Target, a DUF402 domain-containing protein from Bryobacterales: MHDPLFLSFWLKHYSAIAMPLYLKKAAAVFPQSKLLPGGVLRIYPLSFQEAPLHEEYFDGALDPQAAAERAQLHLNDDVCFQVQLRWDLYQWTGDWELKPSTVYLEIFGPEFDTPRGEHVRIDLGPQRLYLPEEKSDNLRPVQANIRSLLHLAQDLENELVAERRLLWSEDEENFAERLKALLD

Starting binder, a 70-residue minibinder: SPTNLSPAEYKAARERIRELLRVRERLGPGSEAGRRLTALFRAYIDVRYNPGATLAQRRAAVQRVRRYPA

Modelled complex:
Amino acid sequence: MHDPLFLSFWLKHYSAIAMPLYLKKAAAVFPQSKLLPGGVLRIYPLSFQEAPLHEEYFDGALDPQAAAERAQLHLNDDVCFQVQLRWDLYQWTGDWELKPSTVYLEIFGPEFDTPRGEHVRIDLGPQRLYLPEEKSDNLRPVQANIRSLLHLAQDLENELVAERRLLWSEDEENFAERLKALLD
Amino acid sequence: SPTNLSPAEYKAARERIRELLRVRERLGPGSEAGRRLTALFRAYIDVRYNPGATLAQRRAAVQRVRRYPA
Repeated sequence: MHDPLFLSFWLKHYSAIAMPLYLKKAAAVFPQSKLLPGGVLRIYPLSFQEAPLHEEYFDGALDPQAAAERAQLHLNDDVCFQVQLRWDLYQWTGDWELKPSTVYLEIFGPEFDTPRGEHVRIDLGPQRLYLPEEKSDNLRPVQANIRSLLHLAQDLENELVAERRLLWSEDEENFAERLKALLD
Repeated sequence: SPTNLSPAEYKAARERIRELLRVRERLGPGSEAGRRLTALFRAYIDVRYNPGATLAQRRAAVQRVRRYPA
């Protein structure tokens, strides 16, 4: 259960020129970590297998407008705008503790190499963060993480006016039903 | 712009690059053939995203990718 969990969106009438706007919109609703703010803005050419054209670290909460303006400088239909951020989730370390977890917010150019043709994707980190911990009989922290994820998914769908969304991993294409079953 | 290629010319190069990316994955990026493809992609990227590249440089970069034997 170390495979990442992805949240993907497909948008109507998507074009490369709208990429900075969608970066701004998605970043604005993302609940950035209070415990460890900061991250990295990267611009990838062609595919994630290539080195980034641009890599810019930031220490505090990302300013969505500033990120969009920086990303605009590298706008092409075959690039990806990636923001590495953190958000705070409950994690098991022998006890349940609220800790920062790395996530990636990705805005794909329509000509960027993607396996699903999605326009916006969130890499939510390891799927185990959203599943029961074997060593604990307390489901409440995992249920809180699931609620945070589902809330983010709805906020992004609304803000992006998404045509379609999918919560998936390499092993499972409809992860949302599995997570909803864990909520009482 | 007289200093840039058409969208169609770049599209043809990208289609070839997608094929070559899958070839590199199949051969292994660390293999000799894979490293040659990485060098090809880097040469293309250094021109494609360089505002100072001339039209002749852009045309040559696209043709090198399109003609690459694999």

The site combined nonpolar and acidic surfaces. The target's strands supplied P45, L53 and V79, and its loops supplied L46, the polar S47, Q49 and N76, and the acidic E50, D77, D78, E111 and D113. The binder faced them with R14, I17, R18 and R24 on helix 1, and F41, Y44, I45, R48 and Y49 on helix 2. All structures were modelled, and every verdict on binding was a prediction from those models, not a measurement. Each mutant was built on and compared with the baseline, the best design up to that point.

The I45A mutant ranked lower than the starting design. From helix 2, isoleucine had packed against the target's P45, L46 and E50, whereas alanine kept no stable contact. The binder's R24 also lost its hydrogen bond to target Q49. A methyl group was probably too small to cover this largely nonpolar patch.

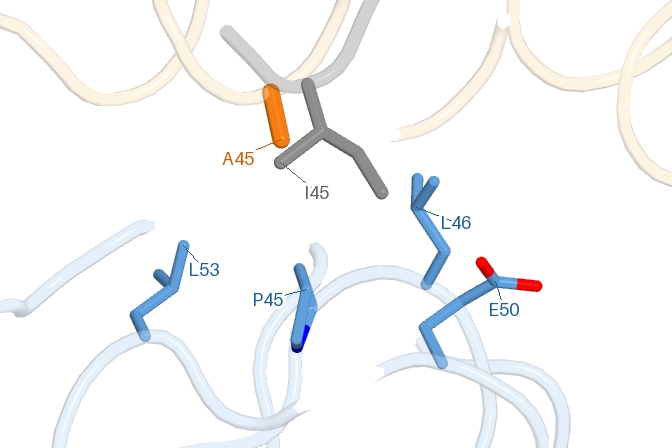
I45A beside target P45, L46, E50 and L53, with the old side chain in gray, the new one in orange and target residues in blue. Here and below, any dashes link polar atoms that lie close in one sampled model; the text counts only contacts that most of the models share.

E25A/I45R/R48K came out far behind in the prediction, and the binder could not be placed reliably. Its E25 had only grazed target Q49, but I45 had covered nonpolar surface, and R48 had hydrogen-bonded to target N76 and formed salt bridges with D77 and D78. A charge at position 45 may have been hard to bury, and lysine offers fewer hydrogen-bond donors than arginine, but the effects could not be separated.

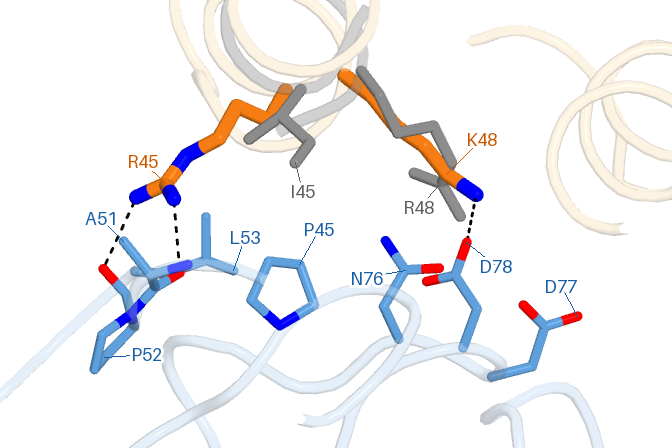
I45R and R48K with target P45, A51, P52, L53, N76, D77 and D78.

R14T was predicted to be advantageous and became the baseline. On helix 1, arginine had formed salt bridges with target D77, D78 and E111, while threonine merely packed against E111. Elsewhere, the binder's K11 and R18 gained packing on E111, and L21 on D113. The shorter side chain may have let the helix settle differently, though the contacts did not fully explain why giving up salt bridges helped.

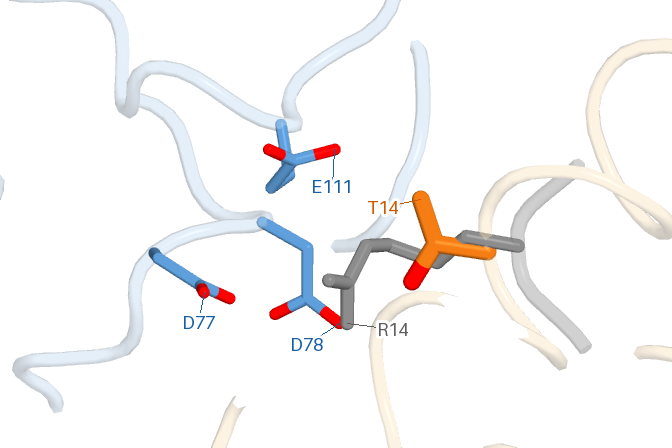
R14T with target D77, D78 and E111.

With R48G, the design ranked far lower and had no dependable binding pose. Glycine removed the side chain that had engaged target N76, D77 and D78, and it also tends to destabilize helices. This single change suggested that the arginine anchored helix 2 to the acidic loop.

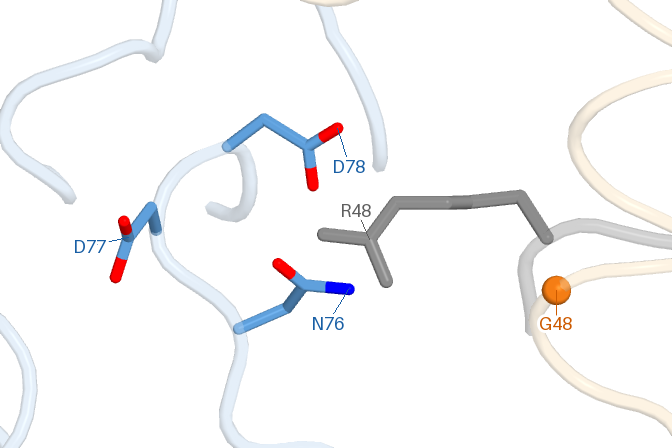
R48G with target N76, D77 and D78.

R22K/F41W/Y49I was predicted to be severely damaging. The binder's Y49 had packed against target P45, L53, N76, D78 and V79 and hydrogen-bonded to D78, but isoleucine reached only L53. Lysine at position 22 lost the arginine's salt bridge to D113. Tryptophan at 41 replaced packing on E50 with a hydrogen bond and leaned on P45 and L46. The pose shifted, and helix 1 traded packing on E111 for contacts with D78 and the L46 backbone. Losing the tyrosine's broad contact was a plausible cause, though it was not tested alone.

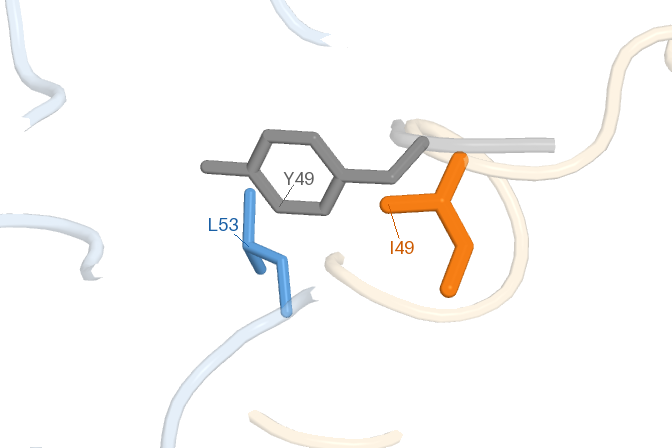
Y49I near target L53, with the old binder laid onto the new pose.

The R24N mutant came out behind in the prediction. The helix 1 arginine had hydrogen-bonded to target Q49 and paired with E50, while the shorter, neutral asparagine only brushed Q49. A new hydrogen bond from binder E25 to Q49 evidently did not compensate, suggesting that reach and positive charge mattered here.

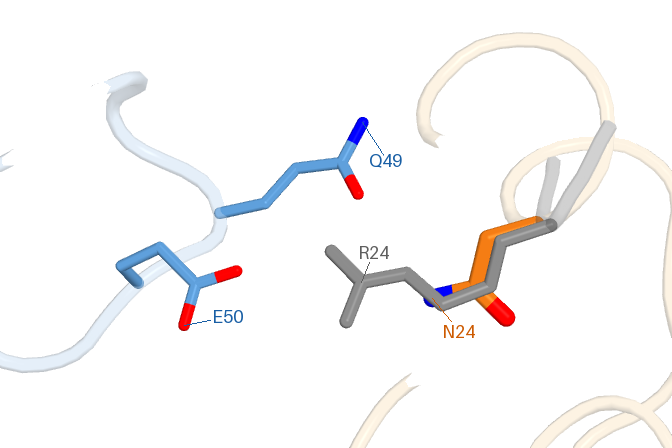
R24N with target Q49 and E50.

L21Q/Y44W/R48E ranked far below the baseline, and the model gave no trustworthy placement. The binder's L21 had rested on target S47 and D113, and Y44 on L46. Glutamate at position 48 would bring a negative charge toward D77 and D78, so repulsion was a likely contributor, although the other changes could have shared the blame.

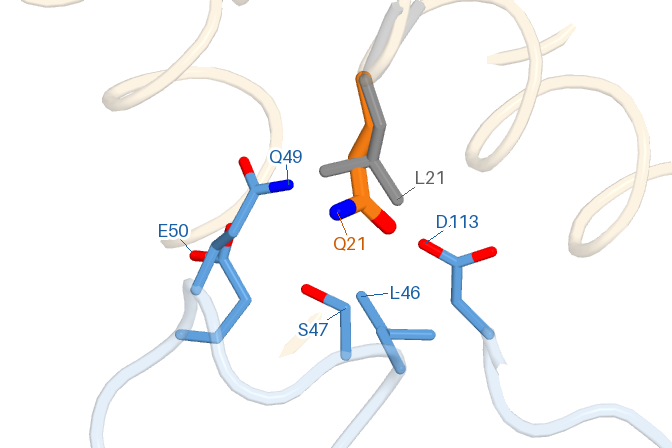
L21Q with target L46, S47, Q49, E50 and D113, the mutant laid onto the earlier design's pose.

For F41Y/R48E/Y49I, the prediction was likewise heavily unfavorable, with no reliable pose. The mutant added a hydroxyl to the ring that had packed on target E50, reversed the charge at binder position 48 and removed the aromatic ring at 49. The latter two residues had both held target N76 and D78, so that loop probably lost its main partners together.

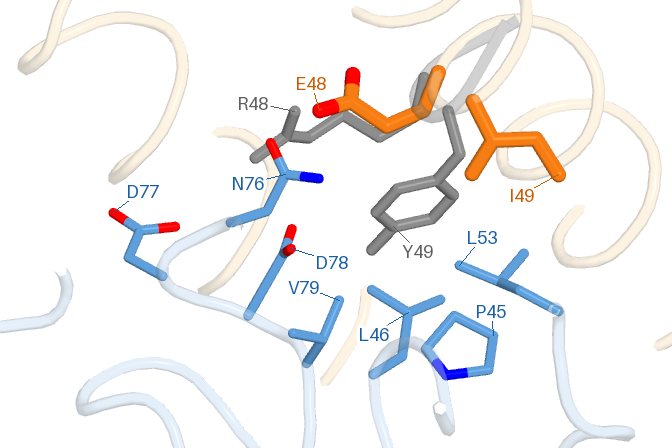
Y49I and R48E with target P45, L46, L53, N76, D77, D78 and V79, the mutant laid onto the earlier design's pose.

L21E came out ahead in the prediction and joined R14T in the baseline. Leucine had packed on target S47 and D113, whereas glutamate hydrogen-bonded to S47 and packed on Q49. The binder's R18 moved its salt bridge and packing from E111 to D113, and T14 left E111 to hydrogen-bond with D78. These gains apparently outweighed the like charges of target E50 and D113 nearby, perhaps because neighboring binder arginines offset the repulsion.

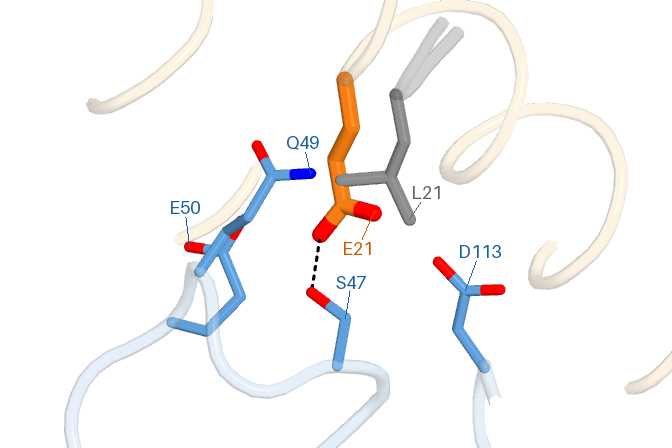
L21E with target S47, Q49, E50 and D113.

F41I was predicted to be tolerated, ranking about level, and the baseline was retained. Isoleucine packed against target E50 as phenylalanine had, so this helix 2 contact did not seem to need an aromatic ring.

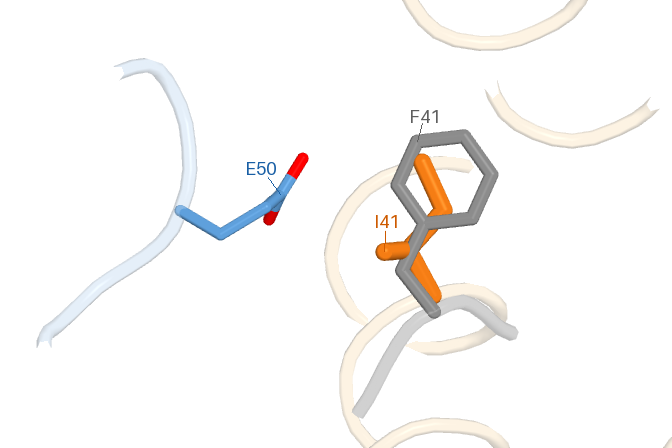
F41I beside target E50.

T14R/F41I/R67N ranked higher, and all three changes were carried forward. Threonine had hydrogen-bonded to target D78, while the restored arginine formed salt bridges with D78 and E111 and packed against both, as well as L46. The binder's K11 lost its contacts with E111. I41 still rested on E50, and position 67, on helix 3, made no lasting target contact with either side chain. The contacts pointed toward the arginine, but its effect was not isolated. Since removing it had helped earlier, its value may have depended on other residues, such as E21.

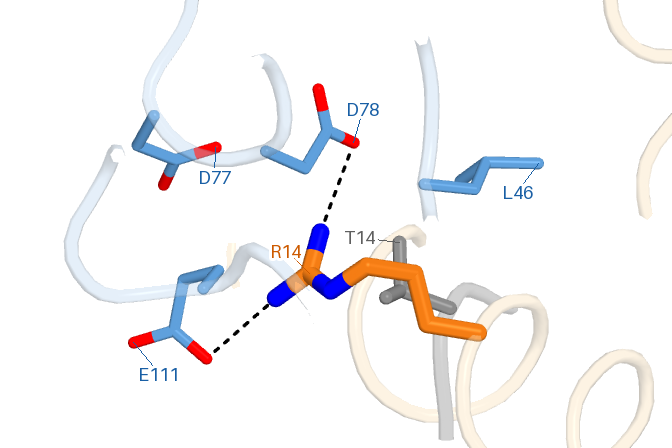
T14R with target L46, D77, D78 and E111.

R14Y fell far behind in the prediction, leaving the binder's position uncertain. Tyrosine could not reproduce the salt bridges to target D78 and E111. Lost charge alone was an unlikely explanation, because threonine had served well here in earlier designs. The rigid, bulky ring may have fitted poorly between the acidic loops.

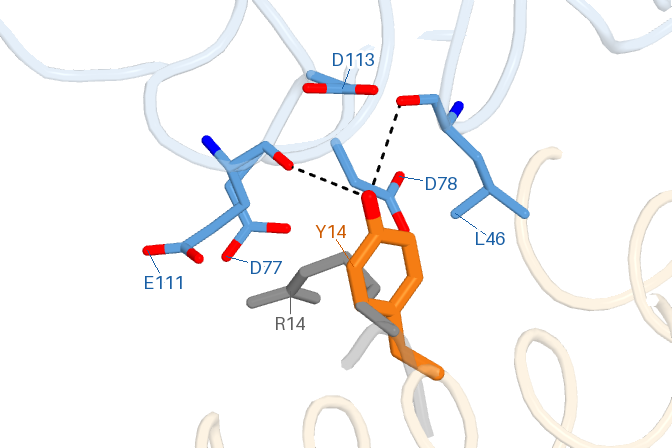
R14Y with target L46, D77, D78, E111 and D113.

The prediction put E21I/I41F/N67R far below the baseline. Isoleucine lost the glutamate's hydrogen bond to target S47 and made only glancing contact with S47, Q49 and E50, while binder R18 lost its salt bridge to D113. The reversions changed little, with position 41 still on E50 and 67 still without a stable contact. A branched, nonpolar residue probably suited this polar spot badly, although the reversions may have contributed.

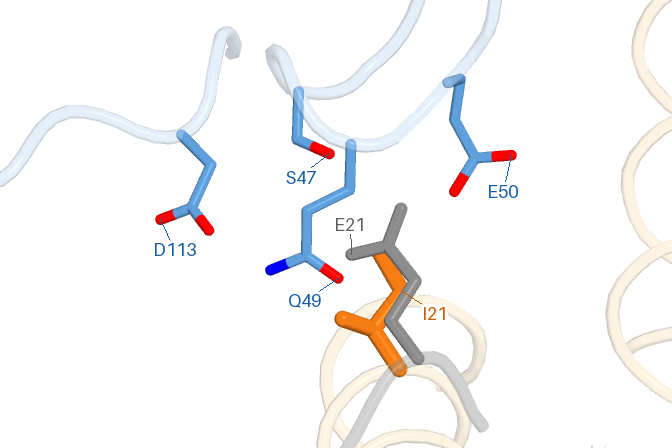
E21I with target S47, Q49, E50 and D113.

I41M made no clear difference to the ranking and was not adopted. Methionine kept the packing on target E50. The binder's R24 gained a hydrogen bond to the Q49 backbone, while R18 lost its salt bridge to D113. Position 41 again appeared to accept different hydrophobic shapes.

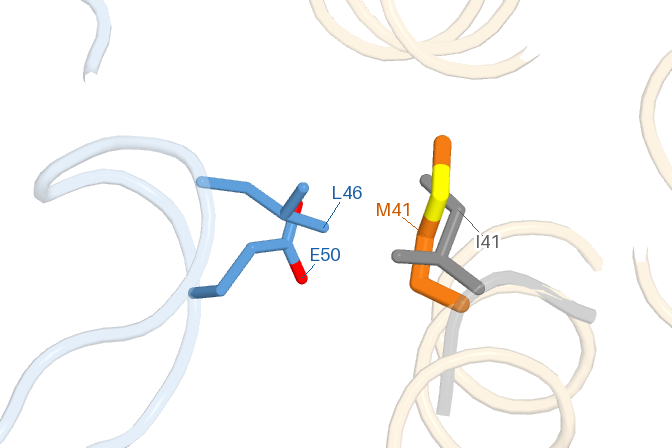
I41M with target L46 and E50.

E21Q/R24W/Y44F was predicted to be damaging. Glutamine hydrogen-bonded to target Q49 and E50 instead of S47, and tryptophan gave up the arginine's salt bridge to E50 for a slight touch on Q49. Phenylalanine kept the tyrosine's packing on L46, though binder I17 lost its own. The result was consistent with R24N, but could not be assigned to one change.

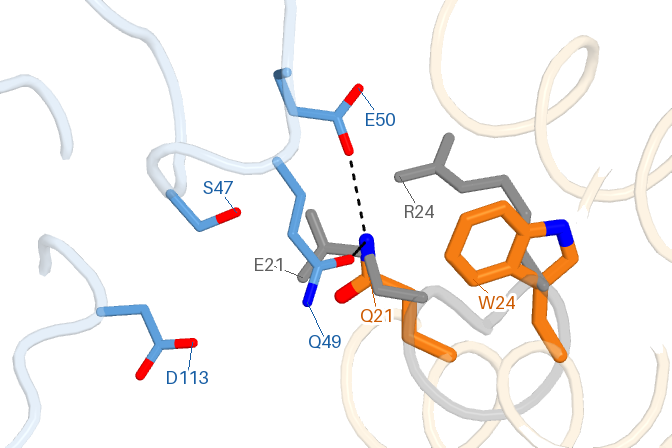
E21Q and R24W with target S47, Q49, E50 and D113.

The best design overall was the T14R/F41I/R67N mutant. It ranked far higher than the start and had a confidently predicted interface. With R14 restored, its net changes were L21E/F41I/R67N.

Final binder: SPTNLSPAEYKAARERIRELERVRERLGPGSEAGRRLTALIRAYIDVRYNPGATLAQRRAAVQRVRNYPA

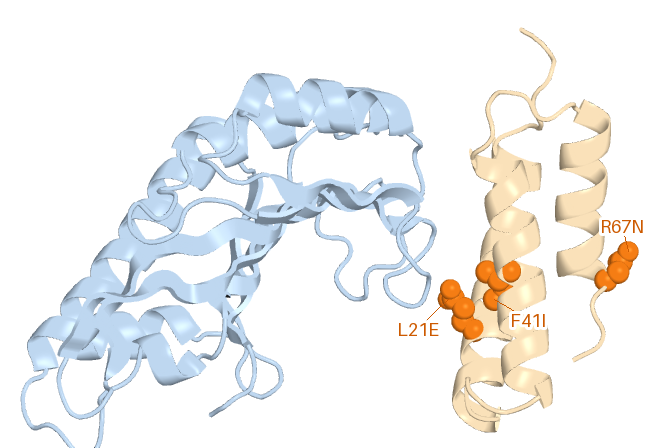
The final complex, with the target in pale blue, the binder in pale orange and side chains that differ from the start as orange spheres.

The predictions favored a binder with nonpolar packing flanked by arginines. On helix 2, they favored a substantial hydrophobic residue such as I45 over target P45 and L46, and R48 against N76, D77 and D78. Y49 spanned the nonpolar strands and D78, though it was changed only in combinations. The binder's I17 and Y44 also covered L46, and position 41 accepted phenylalanine, isoleucine or methionine against E50.

On helix 1, the favored arrangement placed R24 at target E50, R18 at E111 and D113, and E21 as a hydrogen-bond acceptor for S47. Position 14 accommodated threonine or arginine, depending on the rest of the design. The predictions argued against shrinking I45, replacing R48 or R24, or putting tyrosine at 14 and, less certainly, against isoleucine at 21 or 49.